The chemical problem at this site is how to cover hydrophobic side chains while accommodating the charges beside them. The target, a NusB/RsmB/TIM44 domain-containing protein from Actinomycetota, presents a mostly helical surface where leucine, isoleucine and aromatic residues lie among glutamates and lysines. Every structure and binding effect here comes from a computational prediction, with nothing measured.

Target sequence: MKDFRTVSFETIFDANLNFEKVEVIKNKLAENQLLRCNQLIENTKNNSERILNSIETYSKNWSYNRIGKVEKCTLTLGISELIMNLTPKKVIISEWVKLTDIHSSESGAKFVNGILNSVSKEIE

Starting minibinder, 64 residues: MTAAEAVARLSEESAREMLERLRRGEVPAVSPEMSPRDRRLVDFYSMIFPRDELIEALVERLRS

Co-folded model of the target and the binder:
Amino acid sequence: MKDFRTVSFETIFDANLNFEKVEVIKNKLAENQLLRCNQLIENTKNNSERILNSIETYSKNWSYNRIGKVEKCTLTLGISELIMNLTPKKVIISEWVKLTDIHSSESGAKFVNGILNSVSKEIE
Amino acid sequence: MTAAEAVARLSEESAREMLERLRRGEVPAVSPEMSPRDRRLVDFYSMIFPRDELIEALVERLRS
């Protein structure tokens, strides 16, 4: 069964390109996972400027436009979940890094790991 | 933040360019005519808001 992080990723990665596929996947989530998915996406919209600023600040020598699409999505949702602070930071970082490794690359996962760790230190 | 609040942050020129490109099915609806700031915002908002919500918000903003 898919979890709320995987479906949230698929929602923002595919929503503007394959809306029907995303709706089918959302309908397969258990109720509490759907709630968490919707909460994460809504928090992302509510903190969009803060999230974008964090990505730009901690990506250092990289412009936003050079960051890969998978990494943009996992960074965005990962920072959003860190802001929500409902799950231990190490779990949040580990899960979004794993998703990056699955959907992109080990080097992409290392990039996301570095940024999420830097952001997590600011939140506390 | 709503899609309406998001697109209100763009220059009027960028908002017009974004709408035209979204209607043509371009995602992200980024244009070289946009400022670097607006290109980043358009790319980011195109990721987090559904296309139909952005189109509705842009049409309302650009209503003459």

Each variant is made from, and compared with, the best design so far, called the parent.

## Variant 1: Phe44Leu, Ile48Trp, Phe49Ser

Phe44, on the binder's third helix, nestles among target Ser48, Ile51, Leu52, Tyr64 and Thr76. Binder Ile48 and the following loop residue, Phe49, both lean on target Lys45. The three substitutions give a large predicted loss, with no reliable binding pose. Shrinking two aromatics while enlarging a neighbour probably disrupts the fit, though their effects cannot be separated.

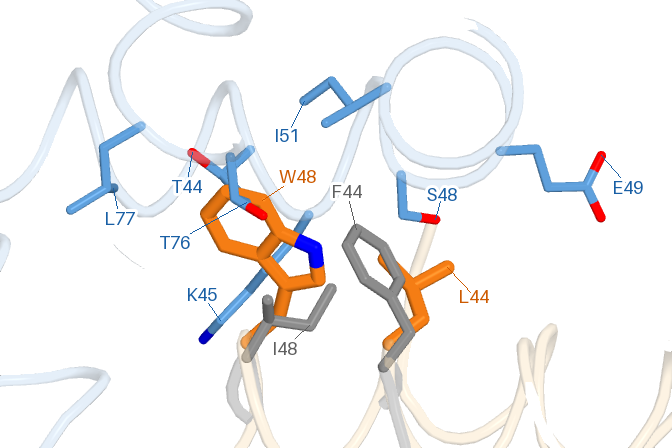
Phe44Leu and Ile48Trp are overlaid on the parent's pose, with old side chains gray, new ones orange and target residues, including Lys45, Ser48 and Thr76, blue. Dashes in these pictures mark polar contacts in a single prediction; only those that persist from model to model count as bonds in the text.

## Variant 2: Arg9Gln, Ile48Leu

Arg9, on the binder's first helix, forms a salt bridge with target Glu49, while binder Ile48 rests against target Lys45. The modelled interface improves, and this becomes the parent. Gln9 hydrogen-bonds to the same glutamate, and Leu48 grazes target Thr44, Lys45, Ser48 and Thr76. Binder Met47 loses its packing against target Ile12 and Thr76. Leucine may suit the helix better than beta-branched isoleucine, but either substitution could be responsible.

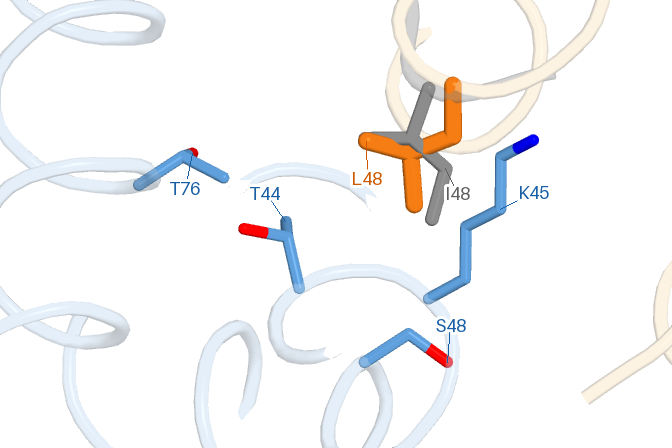
Ile48Leu is shown with target Thr44, Lys45, Ser48 and Thr76.

## Variant 3: Arg40Tyr, Phe44Tyr, Arg51Thr

Arg40, in the binder's third helix, pairs with target Glu56 and lies against Tyr64. Binder Phe44 covers the patch around target Leu52, and Arg51, in the fourth helix, brushes target Asn16. This combination is expected to reduce affinity sharply, and its placement is uncertain. Likely costs include losing the salt bridge and pushing a hydroxyl into a largely nonpolar patch.

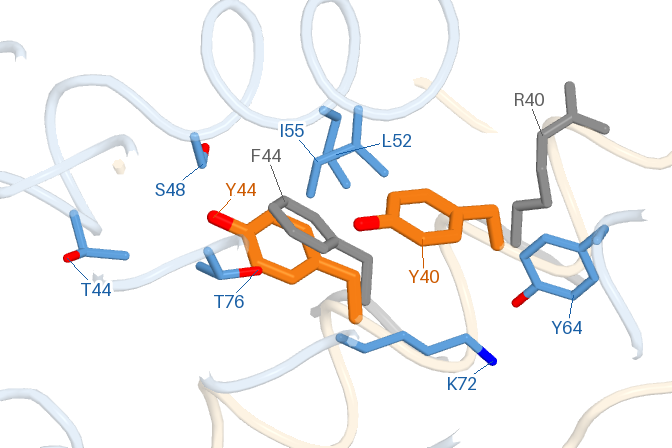
Arg40Tyr and Phe44Tyr appear with target residues including Leu52, Tyr64 and Thr76.

## Variant 4: Pro28Ser, Phe44Met, Pro50Leu

Both binder prolines lie in loops: Pro28 has no lasting target contact, and Pro50 just reaches target Asn16 and Phe19. Phe44 contacts target Ser48, Ile51, Leu52 and Thr76. The result is a predicted gain, and all three substitutions carry forward.

Met44 settles against target Leu52 and Thr76, and Leu50 against target Ala15 and Phe19. Elsewhere, binder Met1 adds a backbone hydrogen bond to target Glu42 and packing on Lys45. Binder Arg37 gains a salt bridge to target Glu49, while binder Val27 leaves target Asn16. Flexible methionine and the longer reach of leucine may let the binder reseat, although no substitution is tested alone.

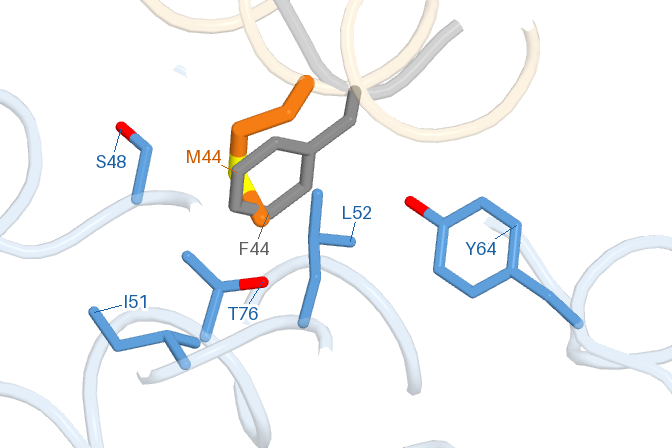
Phe44Met is drawn beside target Ser48, Ile51, Leu52, Tyr64 and Thr76.

## Variant 5: Ile55Arg

Ile55 sits in the binder's fourth helix without a steady partner on the target. Arginine is expected to enhance affinity and joins the parent. It makes no persistent target contact either, so the contacts do not explain the gain.

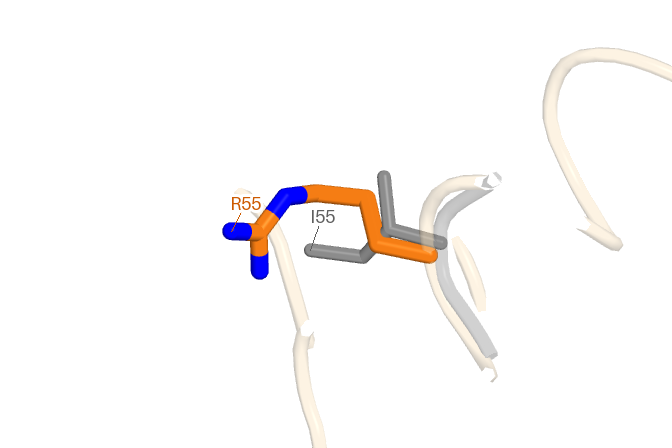
Ile55Arg is shown with no target residue near enough to draw.

## Variant 6: Leu41Ala, Asp43Ala, Ser46Glu

Along the binder's third helix, Leu41 lies against target Glu49 and Leu52, and Ser46 skims target Ala15 and Asn16. Asp43 packs against and hydrogen-bonds to target Tyr64, and forms a salt bridge with target Lys72. The modelled interface deteriorates badly, leaving no dependable pose. Alanine can supply neither leucine's bulk nor aspartate's polar bonds, which is a plausible cause.

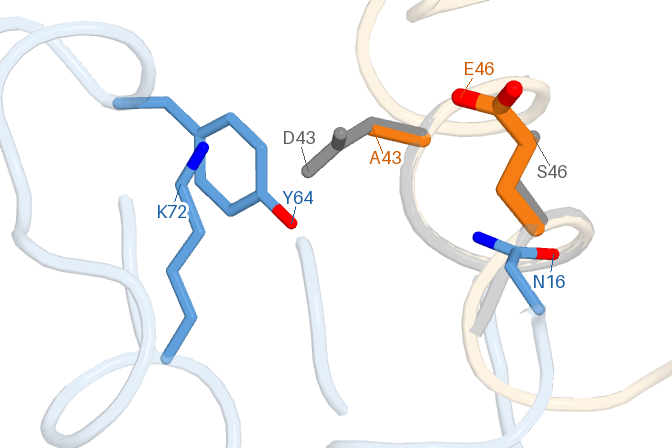
Asp43Ala and Ser46Glu are laid onto the parent's pose near target Asn16, Tyr64 and Lys72.

## Variant 7: Val27Ala, Met44Phe, Leu48Pro

The binder's loop residue Val27 now has no regular target contact. Met44 touches target Leu52 and Thr76, and Leu48 touches target Thr44 and Lys45. A large predicted loss follows, and the binder cannot be placed with confidence. Proline is the natural suspect because it disrupts helical hydrogen bonding, whereas earlier parents accommodate Phe44.

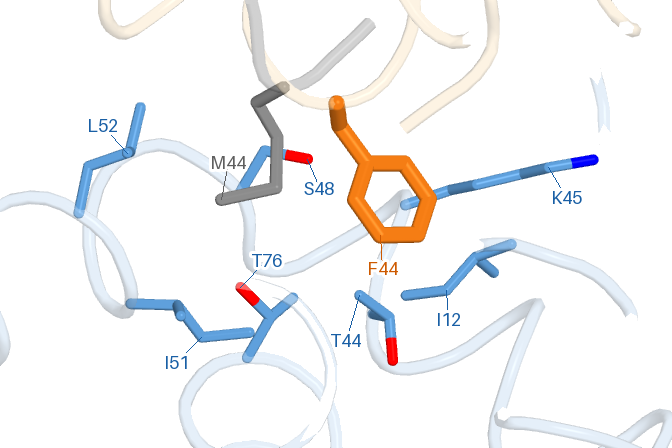
Met44Phe is superimposed on the parent's pose among target residues including Ser48, Leu52 and Thr76.

## Variant 8: Ala29Pro

Ala29 lies in a binder loop and does not consistently touch the target. This single substitution is expected to reduce affinity greatly. Pro29 also lacks a steady target partner, so contacts offer no explanation. Its ring may force an unfavorable loop shape.

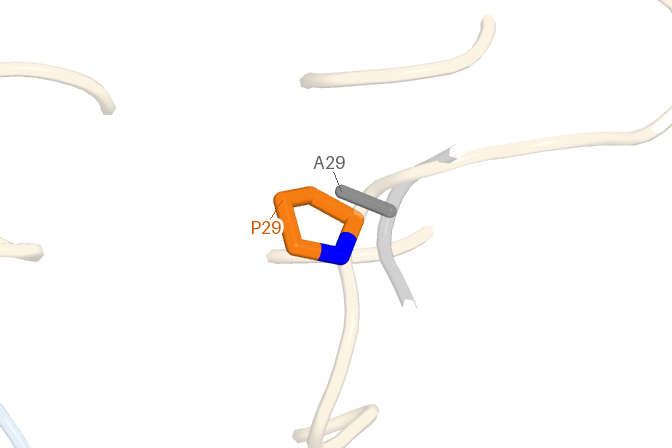
Ala29Pro appears with no target residue within drawing range.

## Variant 9: Tyr45Ser

Tyr45, in the binder's third helix, makes only glancing contact with target Ser48. With serine, the modelled interface deteriorates severely and no convincing pose emerges. So light a contact hardly accounts for this, suggesting that the ring supports the binder's own fold.

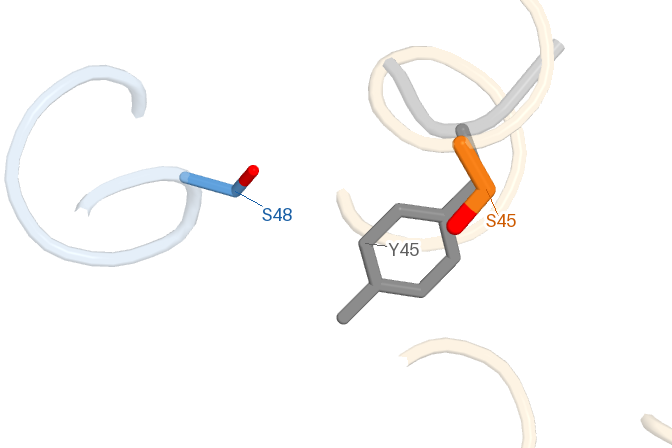
Tyr45Ser is overlaid on the parent's pose beside target Ser48.

## Variant 10: Leu50Asp, Arg51Asn

Binder Leu50 rests on target Phe19, while Arg51 lightly touches target Asn16. Replacing the pair produces a large predicted loss. Asp50 still meets Phe19, and Asn51 even packs against Asn16 and forms backbone and side-chain hydrogen bonds with it. The cost of stripping water from a carboxylate beside an aromatic ring may outweigh those bonds.

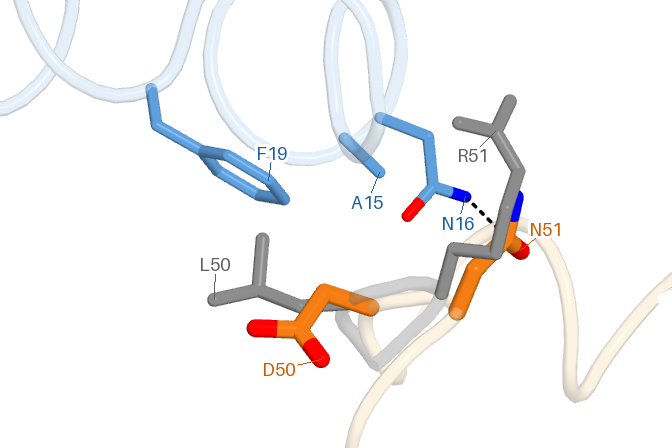
Leu50Asp and Arg51Asn are shown with target Ala15, Asn16 and Phe19.

## Variant 11: Arg40Phe, Ser46His, Leu48Asn

Binder Arg40 lies across target Leu52 and Tyr64 and pairs with Glu56. Ser46 grazes target Ala15 and Asn16, and Leu48 covers target Thr44 and Lys45. Predicted affinity falls steeply, with no trustworthy pose. Phenylalanine cannot keep the salt bridge, and asparagine is a poor stand-in for a helical leucine, so both may contribute.

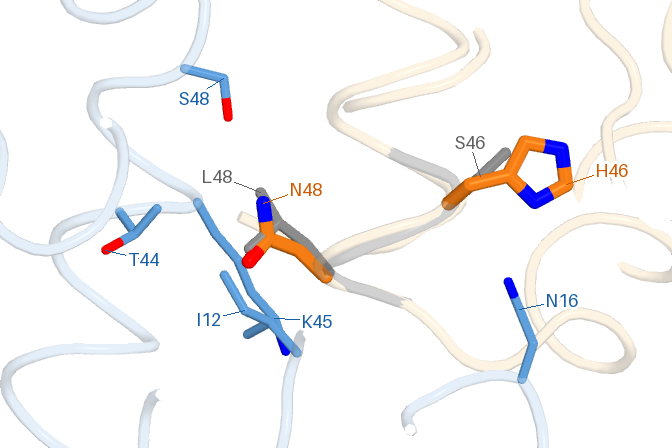
Leu48Asn and Ser46His are laid onto the parent's pose near target residues including Asn16, Thr44 and Lys45.

## Variant 12: Arg39Leu, Met47Val

In the binder's third helix, Arg39 has no stable target contact, while Met47 lightly touches target Ile12, Ala15, Tyr64, Cys73 and Thr76. The predicted loss is large, and the binding geometry becomes uncertain. These faint contacts explain little, although short, branched valine may leave a gap or weaken the helix.

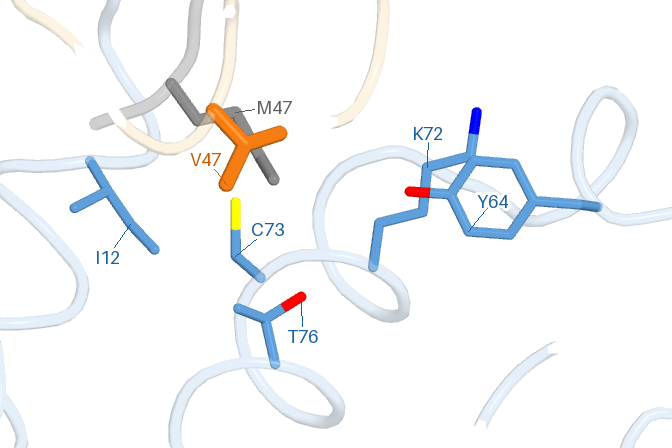
Met47Val is drawn with target Ile12, Tyr64, Lys72, Cys73 and Thr76.

## Variant 13: Leu41Met

Binder Leu41 sits against target Glu49 and Leu52. The modelled interface is essentially unchanged by methionine, so the parent keeps leucine. Met41 reaches the same residues, suggesting that either similarly sized hydrophobic side chain does the job.

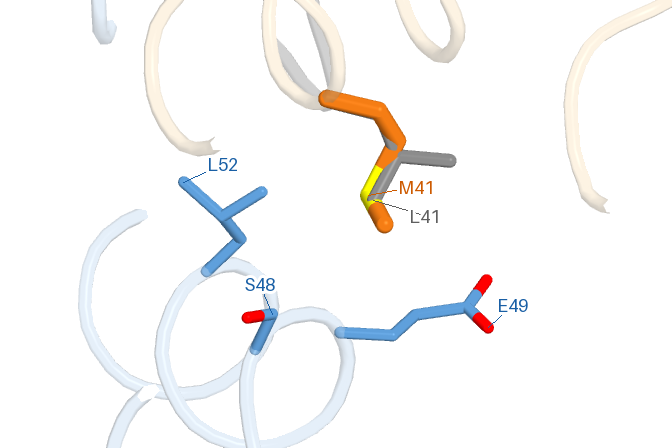
Leu41Met appears beside target Ser48, Glu49 and Leu52.

## Variant 14: Arg40Glu, Leu48Met, Leu50Ile

Binder Arg40 supplies the salt bridge to target Glu56, Leu48 contacts target Thr44 and Lys45, and Leu50 contacts target Phe19. Together the substitutions are expected to reduce affinity greatly, and no clear pose remains. Repulsion between the new glutamate and Glu56 is a likely factor, though the other changes may also disturb packing.

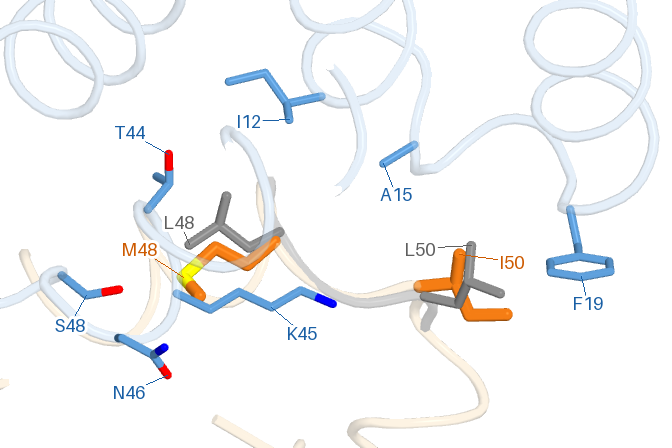
Leu48Met and Leu50Ile are overlaid on the parent's pose with target residues including Phe19, Thr44 and Lys45.

## Variant 15: Leu50Met

Here only the binder's Leu50, which leans on target Phe19, changes. The outcome is a predicted loss, so leucine stays. Met50 actually spreads further, touching target Leu17, Asn18, Phe19 and Val22. Broader contact need not mean a better fit, and the more flexible chain may cost more to hold in place.

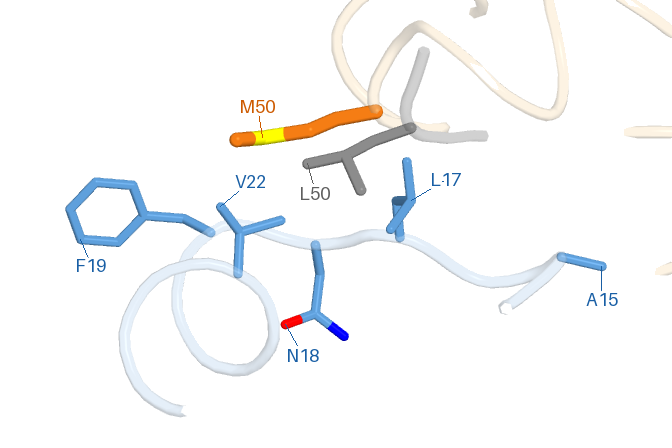
Leu50Met is shown with target Ala15, Leu17, Asn18, Phe19 and Val22.

## Variant 16: Asp43Tyr, Met44Arg, Arg51Lys

Binder Asp43 links target Tyr64 and Lys72, Met44 covers target Leu52 and Thr76, and Arg51 brushes target Asn16. The modelled interface deteriorates sharply, without a credible pose. Removing a salt bridge while driving a positive charge into a hydrophobic patch could explain this.

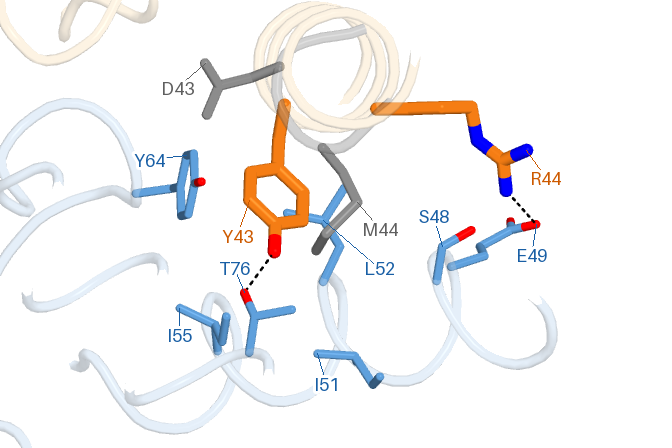
Asp43Tyr and Met44Arg are drawn with target residues including Leu52, Tyr64 and Thr76.

## Variant 17: Asp43Glu, Tyr45Trp, Phe49Val

In the parent, Asp43 engages target Tyr64 and Lys72, Tyr45 skims target Ser48, and Phe49 lies on target Lys45. The variant brings a large predicted loss and no settled placement. Each substitution preserves broad chemical character, so size or shape probably matters at one or more of these positions.

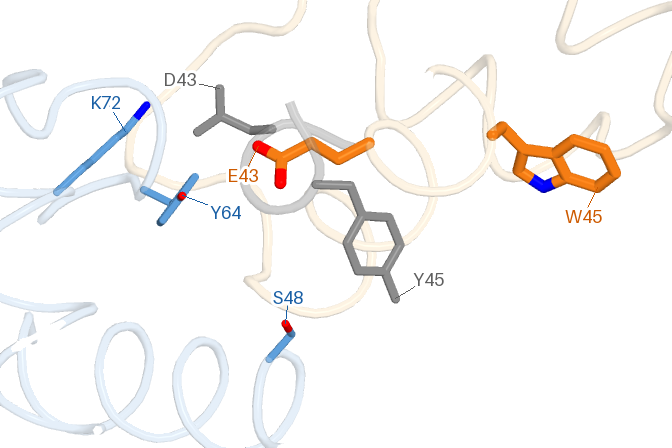
Asp43Glu and Tyr45Trp are superimposed on the parent's pose near target Ser48, Tyr64 and Lys72.

## Variant 18: Asp43Gln, Ser46Thr

Binder Asp43 bonds with target Tyr64 and Lys72, while Ser46 just reaches target Ala15 and Asn16. Affinity is expected to drop heavily, and the pose is unreliable. Glutamine can hydrogen-bond but lacks the charge for a salt bridge, which may be the cause. Threonine's branching could also strain the helix.

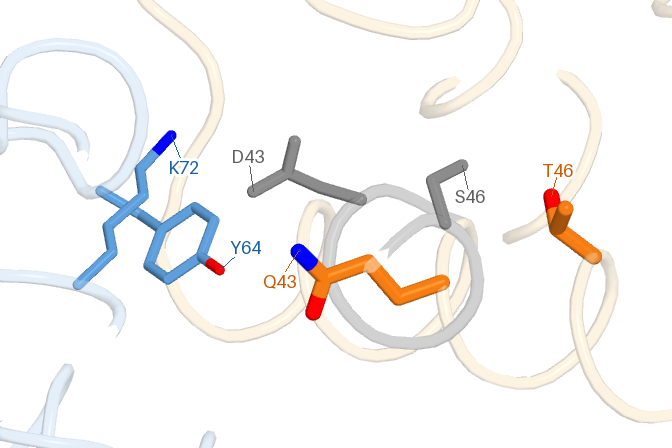
Asp43Gln and Ser46Thr are laid onto the parent's pose beside target Tyr64 and Lys72.

## What the predictions favor

The best design is variant 5, carrying Arg9Gln, Pro28Ser, Phe44Met, Ile48Leu, Pro50Leu and Ile55Arg. It shows a large predicted gain over the start and a confidently modelled interface.

Final sequence: MTAAEAVAQLSEESAREMLERLRRGEVSAVSPEMSPRDRRLVDMYSMLFLRDELREALVERLRS

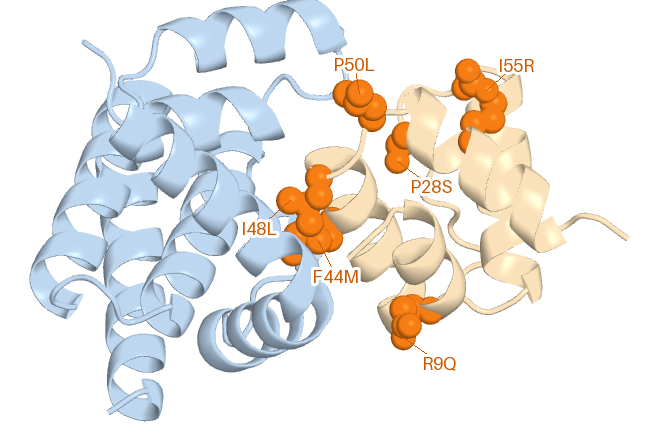
The whole final complex shows the target in pale blue and the binder in pale orange, with side chains that differ from the start as orange spheres.

The predictions favor a binder helix that combines nonpolar packing with matched charges. Leucine or methionine at binder position 41 and methionine at 44 cover target Leu52, while binder Leu48 and Phe49 rest along target Lys45. At binder position 50, leucine against target Phe19 is preferred to methionine.

Around this packing, binder Arg37 pairs with target Glu49, Arg40 with target Glu56, and Asp43 with target Lys72 and Tyr64. The backbone of binder Met1 hydrogen-bonds to target Glu42 and Asn46. Every variant replacing Arg40 or Asp43 gives a large predicted loss, though always alongside other substitutions.

The predictions also favor keeping binder Ala29, Tyr45 and Arg55, despite their little or no target contact. They argue directly against proline at 29 and serine at 45. More tentatively, because the evidence comes from combined substitutions, they suggest avoiding charges at 44 and 50, proline or asparagine at 48, valine at 47, and anything that breaks the salt bridges at 40 and 43.